Engineer: What surface does this minibinder cover on its target, a DUF3310 domain-containing protein from Caudoviricetes?

The target is: MTHDPVNHPDHYTSHPSGVECIEITRWLSFDVGNAVKYVWRAGLKEATEPAEDLGKARFYLLDMLGKLPSRNISPPPREAKHLLVRVITAESEQYGEDHPRVWFYRFIRDGMYPQALKELDEMLEDLGIGLEL

The starting binder is: QAEPKSLEELLAKTKDSSLKRLLTALFSNEAYPEGKASVLRFIRKKSPEFFEIILANFPQFKEIYEEYDGVDAADDEDEDEDDD

A model of the two together, with the target as the first chain:
């Protein structure tokens, strides 16, 4: 079994699921896609400032929830849902099935964006970050 | 014993943190009915006993669960039905 270091450098392997972030976020709205992107980045081994990335993810979810009527935020389409299940499986193996990262991705998959925000807030609180009221 | 009438009484009946998260999501006024049906399916898989308690004591959730009657197919959910 050989790895192709030219096209897939070992030090920059993507998410453990083998899914690329863009494969999911291209199906999502701007705000939801950015929230996913920043939670994704915060979880990578190379992450240097995970609290800042989680804060950026929070900004985008708050922007969406504050600007859109509660009725109109569609859940991810089936193409994204299938990939999110793979991500959830890999995250569960890495962090434990009860970790807020895992619950964040479950709630994104199911279109439960206010609940995803609550899980993101828990991640920030676990890092000792105070949340604005 | 006493039948639970609230989220707090349900939360008092378990120490399982995953179940507590699911219960909190289920009772959120902000959650959409389709998402609540997904949560109910997850609760059913995780604790059939708790699922039965919920449906017996909270008719609104029984109605949501029944409205998504195809939810039993969702236990096999990663179906690739892109055409349909």
């Amino acid at each position: 079994m050989t790895h192709d270091p030219v096209n897939h450098p070992d030090h920059y392997t993507s998410h453990p699921s083998g899914v690329e972030c863009i494969e999911i976020t291209r199906w999502l709205s701007f705000d939801v896609g950015n929230a996913v992107k920043y939670v994704w980045r915060a979880g990578l081994k190379e992450a240097t400032e995970p609290a800042e990335d989680l804060g950026k993810a929070r900004f985008y979810l708050l922007d969406m929830l504050g600007k859109l009527p509660s009725r109109n935020i569609s859940p991810p389409p089936r193409e994204a849902k299938h990939l999110l299940v793979r991500v959830i499986t890999a995250e569960s193996e890495q962090y434990g099935e009860d970790h807020p990262r895992v619950w964040f991705y479950r709630f994104i998959r199911d279109g439960m964006y206010p609940q995803a925000l609550k899980e993101l807030d828990e991640m920030l609180e676990d890092l000792g970050i105070g949340l604005e009221l | 014993q006493a039948e639970p009438k609230s989220l707090e009484e349900l939360l008092a009946k378990t120490k399982d943190s995953s179940l507590k998260r699911l219960l909190t999501a289920l009772f959120s006024n902000e959650a959409y009915p389709e998402g609540k049906a997904s949560v109910l399916r997850f609760i059913r898989k995780k604790s059939p006993e708790f699922f039965e308690i919920i449906l017996a004591n909270f008719p609104q959730f029984k109605e949501i669960y029944e409205e998504y009657d195809g939810v039993d197919a969702a236990d096999d959910e990663d179906e690739d039905e892109d055409d349909d």

Analyst: A mostly helical patch, where the target's hydrophobic W103, F107 and M112 lie among charged residues such as D98, D110, E119 and E122. The binder covers it with its second and third helices, the loop between them and an acidic tail. Every structure and outcome here is computed, not measured. Each mutant is compared with the incumbent, the best design so far.

Engineer: What does G35→F + F42→V do in the third helix?

Analyst: It ranks far lower, with no reliable placement on the target. In the incumbent, G35 grazes the target's D110 and M112, while F42 rests against its W103 and R106. Crowding at 35 or lost packing at 42 could be responsible.

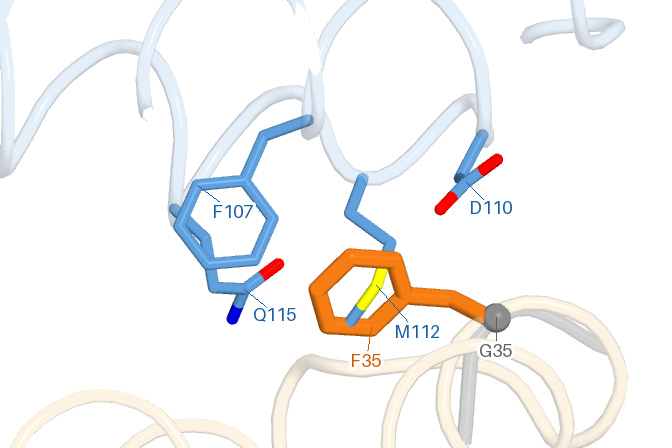
G35→F laid onto the earlier pose, with the old residue gray, the new one orange, and target F107, D110, M112 and Q115 blue. These views use one predicted model apiece and draw its polar contacts as dashes; the description keeps to bonds found in a majority of the models.

Engineer: And S28→N + Y32→R + E77→W, in the loop and tail?

Analyst: The ranking holds about level, so the starting design stays. R32 hydrogen-bonds to the backbone of target R71, and W77 trades a salt bridge with target R109 for packing there and a hydrogen bond to neighboring D110. However, the pose shifts, position 28 loses its hydrogen bond to target Q115, and binder E30 leaves target P114. Gains and losses may cancel.

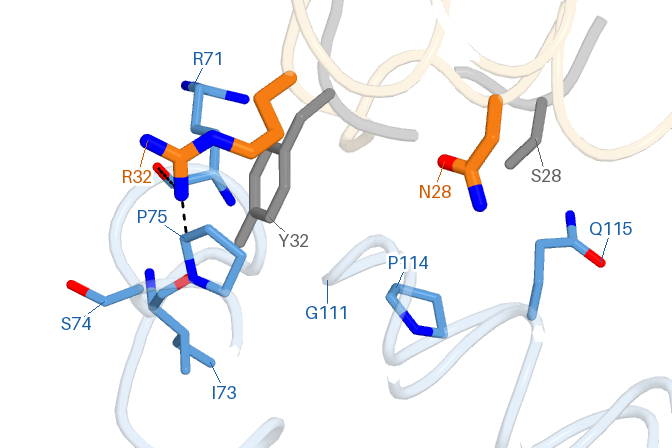
Y32→R and S28→N with target R71, P75, P114 and Q115.

Engineer: What about D78→E in the tail?

Analyst: Predicted binding is essentially unchanged. The longer acid reaches target R78, where aspartate has no steady partner, but binder E77 loses its salt bridge to target R109. That looks like an even exchange.

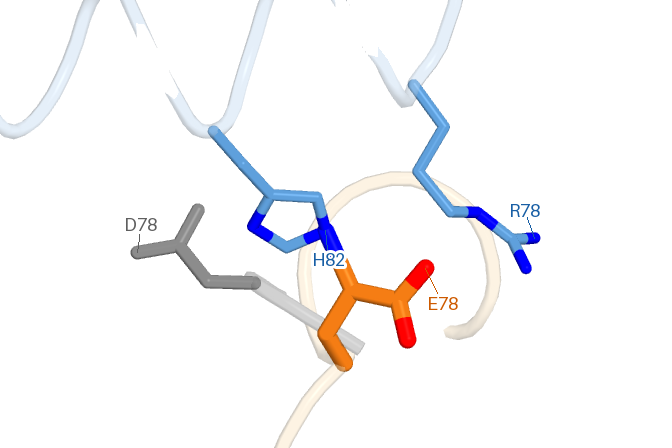
D78→E with target R78 and H82, the old binder laid onto the new pose.

Engineer: And K46→R in the third helix?

Analyst: It ranks about the same and is not kept. Lysine makes no lasting contact, and arginine only brushes target D98.

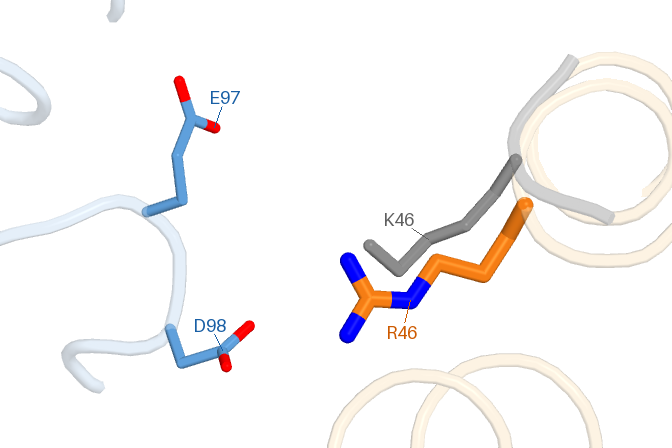
K46→R with target E97 and D98.

Engineer: How does S17→Q + S18→N fare in the second helix?

Analyst: It is predicted to weaken binding. Position 17 loses a faint contact with target D98, while N18 keeps serine's hydrogen bond to that residue and adds packing. These contacts don't explain the drop.

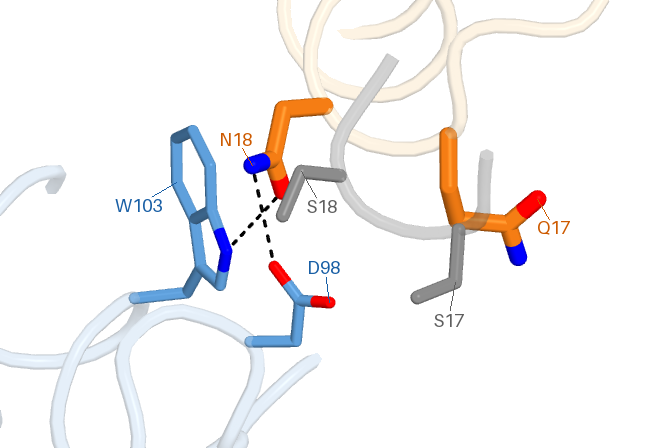
S18→N and S17→Q with target D98 and W103.

Engineer: What about S18→F + Y32→F?

Analyst: That ranks worse, and its pose is uncertain. Both mutations remove a hydroxyl. Binder S18 hydrogen-bonds to target D98, which a phenylalanine side chain cannot do, whereas Y32 only skims the target around I73 and G111. The lost bond is a plausible cause, though not an isolated one.

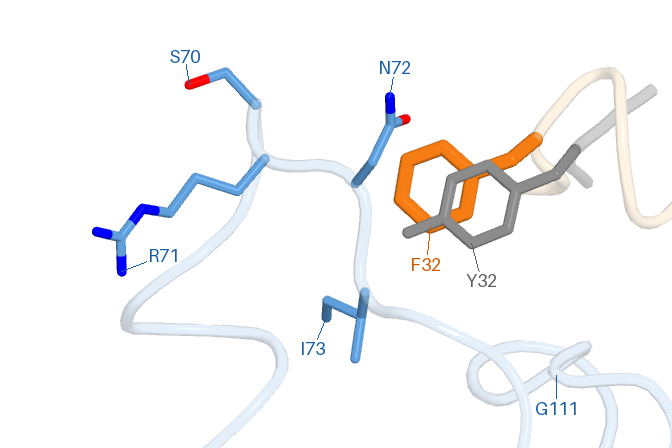
Y32→F with target S70, R71, I73 and G111.

Engineer: And R21→L + Y32→R + K46→M?

Analyst: It ranks lower, without a dependable pose. In the incumbent's second helix, R21 lies against target W103 and forms salt bridges with target E119 and E122. Leucine cannot pair with those acids, which may matter, though the other mutations could contribute.

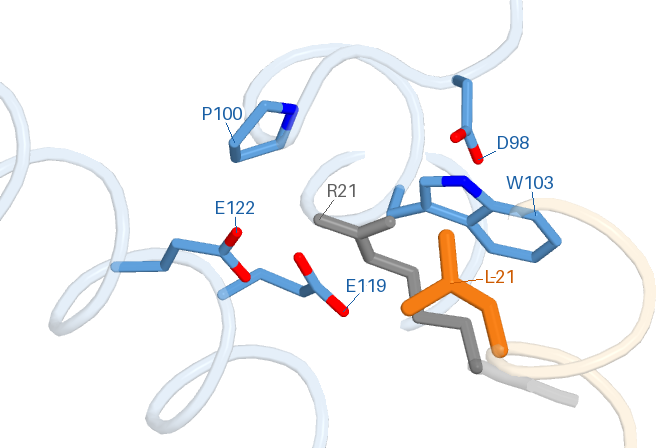
R21→L laid onto the earlier pose, with target W103, E119 and E122.

Engineer: What comes of S18→K + R21→W + S28→T?

Analyst: Predicted binding weakens, and the complex is too uncertain to read new contacts from. The original residues all make polar contacts, with target D98, the E119 and E122 pair, and Q115 respectively. Losing arginine's charge is again one possible reason.

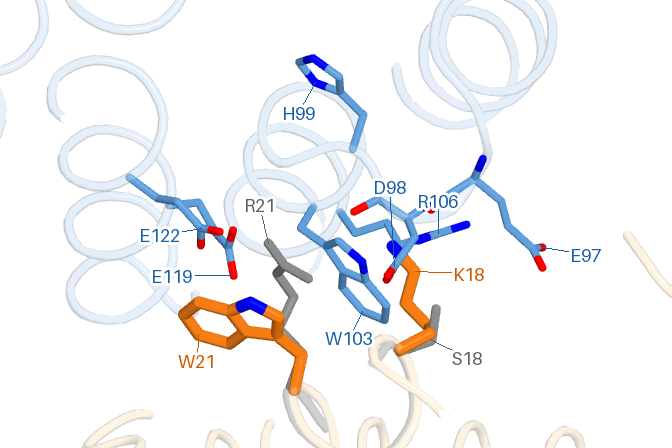
R21→W and S18→K laid onto the earlier pose, with target D98, W103, E119 and E122.

Engineer: How about E30→I + Y32→P in the loop?

Analyst: It ranks far higher and becomes the incumbent. I30 keeps glutamate's contact with target P114, and P32 settles against target P75 and G111, replacing tyrosine's glancing contacts. Binder E34 also gains target P75, and the tail's D75 engages target R78 and K81. Nonpolar side chains probably suit this proline-lined patch, and proline may stiffen the loop, but neither mutation can be credited alone.

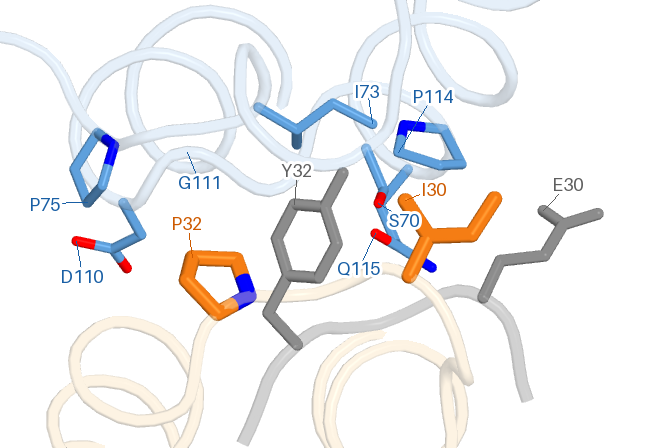
Y32→P and E30→I with target I73, P75, G111 and P114.

Engineer: What does S28→N do by itself?

Analyst: It ranks far worse than the new incumbent. Either side chain only grazes target Q115, so local contacts don't explain it. Farther away, the binder's tail loses contacts with target R78, K81 and I88. The same mutation appears in an earlier neutral mutant, so context may matter.

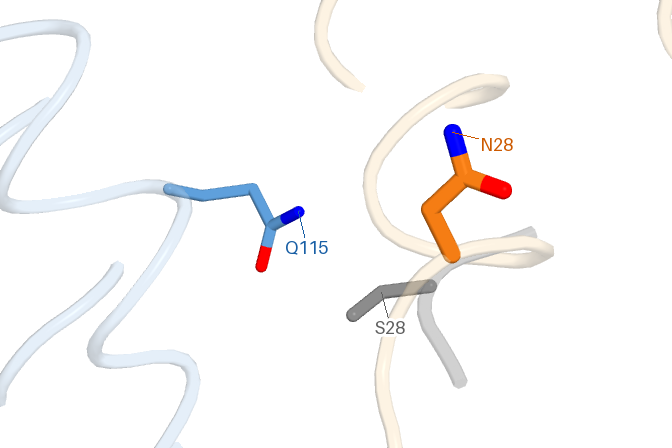
S28→N with target Q115.

Engineer: And A31→N + E81→Y, in the loop and tail?

Analyst: The pair ranks lower. N31 keeps alanine's packing against target M112 and adds a hydrogen bond to target Q115. Y81 loses a faint contact with target T89, and binder D75 leaves target K81. The cause is unclear, but an added hydrogen bond evidently doesn't guarantee a gain.

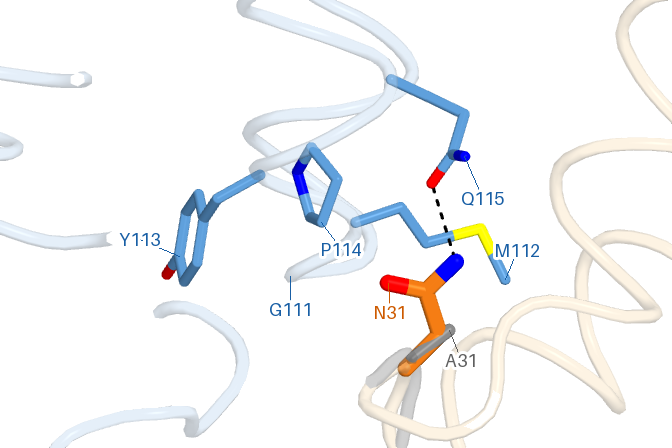
A31→N with target M112, P114 and Q115.

Engineer: What about S18→I + K36→F + D72→W, spanning both helices and the tail?

Analyst: They are predicted to weaken binding. I18 touches target E97, D98 and W103 but forfeits the hydrogen bond to D98. F36 has less contact with target M112 than lysine does, and W72 gives up salt bridges to target R78 and K81, merely leaning on the latter. Hydrophobic bulk seems a poor substitute for those polar pairings.

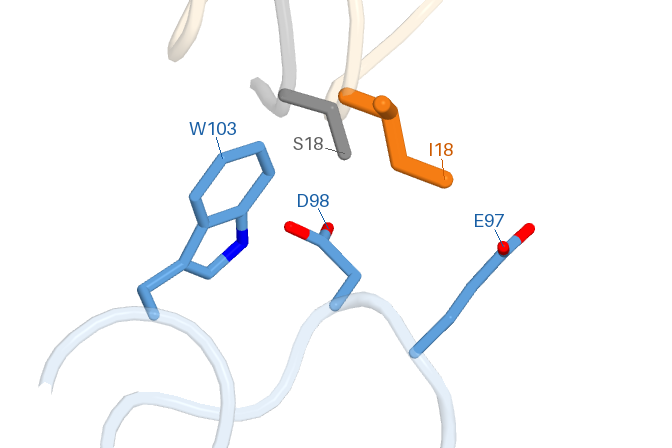
S18→I with target E97, D98 and W103.

Engineer: And F42→Q in the third helix?

Analyst: It ranks better and is carried forward. Phenylalanine's packing against target W103 and R106 gives way to a hydrogen bond with target D110. As the only mutation, it earns the credit, probably because its amide can donate a bond to that acid, which neither phenylalanine nor the earlier valine can.

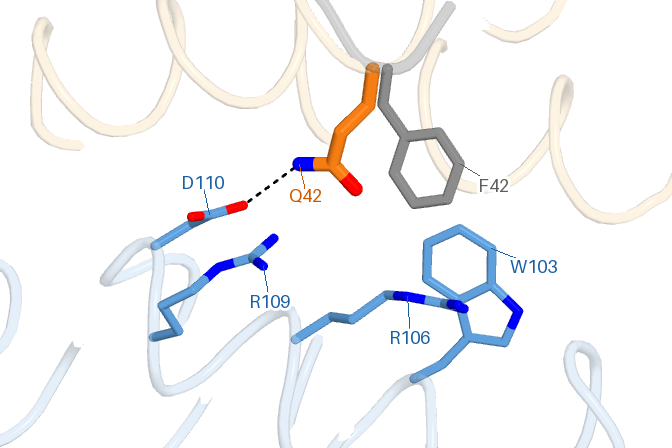
F42→Q with target W103, R106 and D110.

Engineer: How does R21→Y fare?

Analyst: It ranks far lower, and no trustworthy pose emerges. Tyrosine might cover target W103, but it cannot replace arginine's salt bridges to target E119 and E122. With the leucine and tryptophan mutants, this suggests that the position needs positive charge as well as reach.

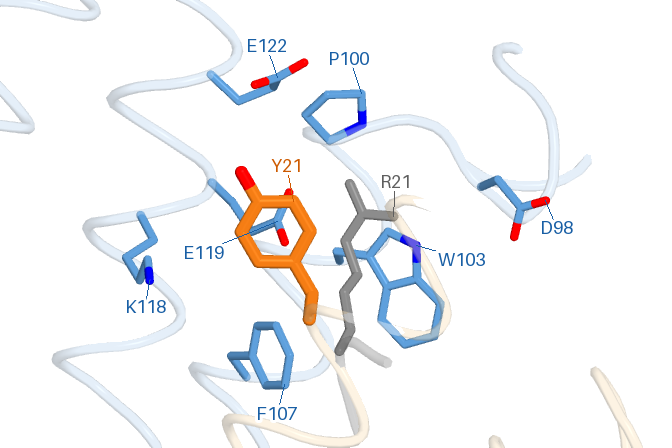
R21→Y with target W103, F107, E119 and E122.

Engineer: What about P32→Y + E34→R + A74→G?

Analyst: Predicted binding weakens sharply. Y32 still meets target P75 and G111 but drops I73, R34 loses target P75, and G74 loses a light touch on target H82. The pose shifts, breaking tail salt bridges to target R78 and K81. Removing proline may loosen the loop, though the charge reversal at 34 or a more flexible tail could also matter.

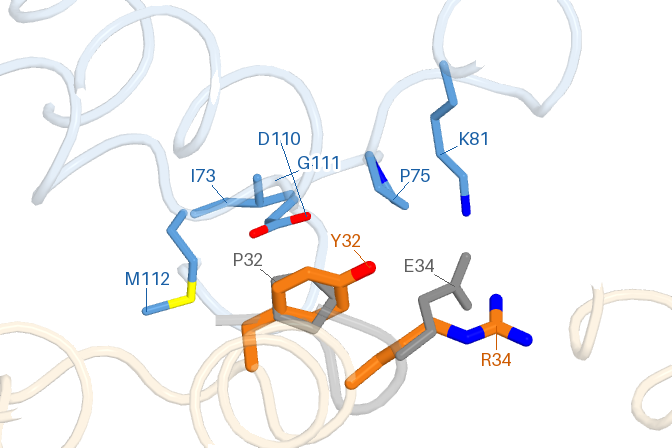
P32→Y and E34→R with target I73, P75 and G111.

Engineer: And S17→K + K46→R + A74→V?

Analyst: This mutant is predicted to strengthen binding and takes over as incumbent. K17 swaps a hydrogen bond with target D98 for a salt bridge with target E122, while R46 pairs with D98, where lysine has no steady partner. V74 nestles against target K81, H82 and V85, a helix that alanine only brushes. Binder S18, R21 and S38 gain contacts too, although tail salt bridges to target R78 and K81 disappear. K46→R alone is neutral in the starting design, so any benefit from it seems to depend on other changes.

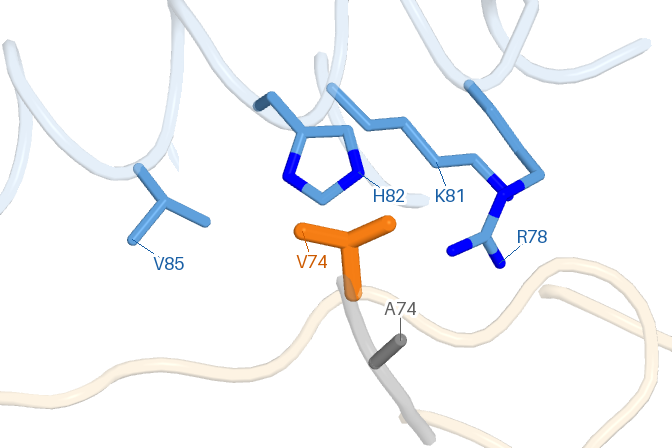
A74→V with target K81, H82 and V85, the old binder laid onto the new pose.

Engineer: What does S38→V + V39→T + R46→F do in the third helix?

Analyst: It ranks far worse. V38 still touches target D110 but loses serine's hydrogen bond, the more polar T39 hardly meets the target M112 that valine rests against, and F46 loses the salt bridge to target D98. Binder K17 also parts from target E122. Each mutation plausibly mismatches its partner, but their shares can't be separated.

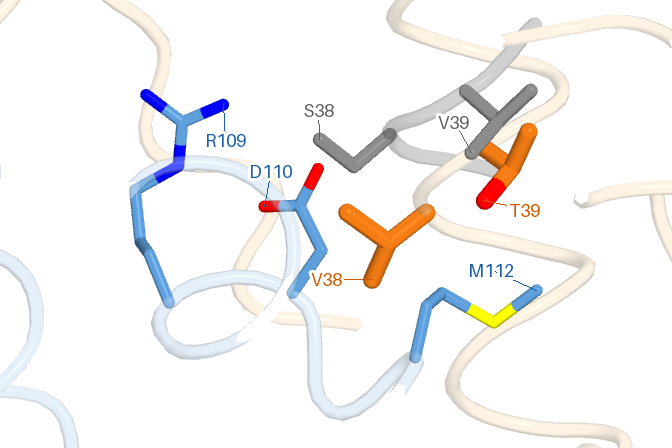
S38→V and V39→T with target R109, D110 and M112.

Engineer: Which design is best overall?

Analyst: The one carrying S17→K + E30→I + Y32→P + F42→Q + K46→R + A74→V. It ranks far higher than the start, and its interface is predicted with confidence.

Its sequence is: QAEPKSLEELLAKTKDKSLKRLLTALFSNIAPPEGKASVLRQIRKRSPEFFEIILANFPQFKEIYEEYDGVDAVDDEDEDEDDD

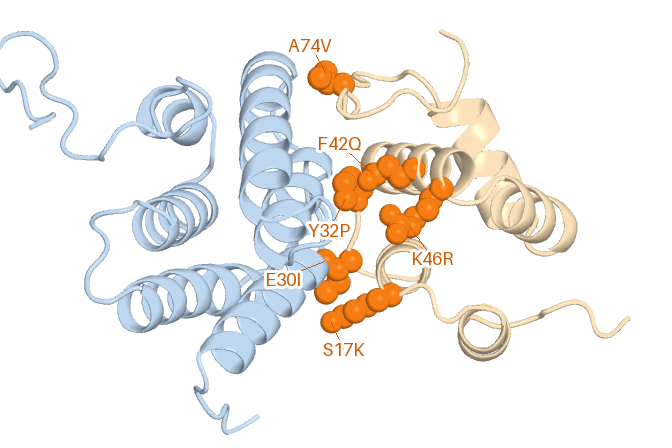
The final complex, with the target pale blue, the binder pale orange and side chains that differ from the start as orange spheres.

Engineer: So what does this target want from a binder?

Analyst: The predictions favor positive charges and hydrogen-bond donors facing its acids. The clearest cases, each isolated by a single mutation, are binder R21 against target E119 and E122, and binder Q42 against target D110. Combined mutants also support binder K17 by target E122, S18 and R46 by target D98, and S38 by target D110.

On nonpolar surfaces, they favor modest hydrophobic side chains. Binder L22 and A25, never varied, cover target W103 and F107, while A31 and V39 meet target M112. The loop's I30 and P32 fit around target I73, P75 and P114, and the tail's V74 lies by target V85.

They argue against losing the charge at binder position 21, putting asparagine at 28 in the proline-bearing loop and, less certainly, adding bulk at 35 or trading the polar contacts at 18, 38 and 46 for hydrophobic side chains.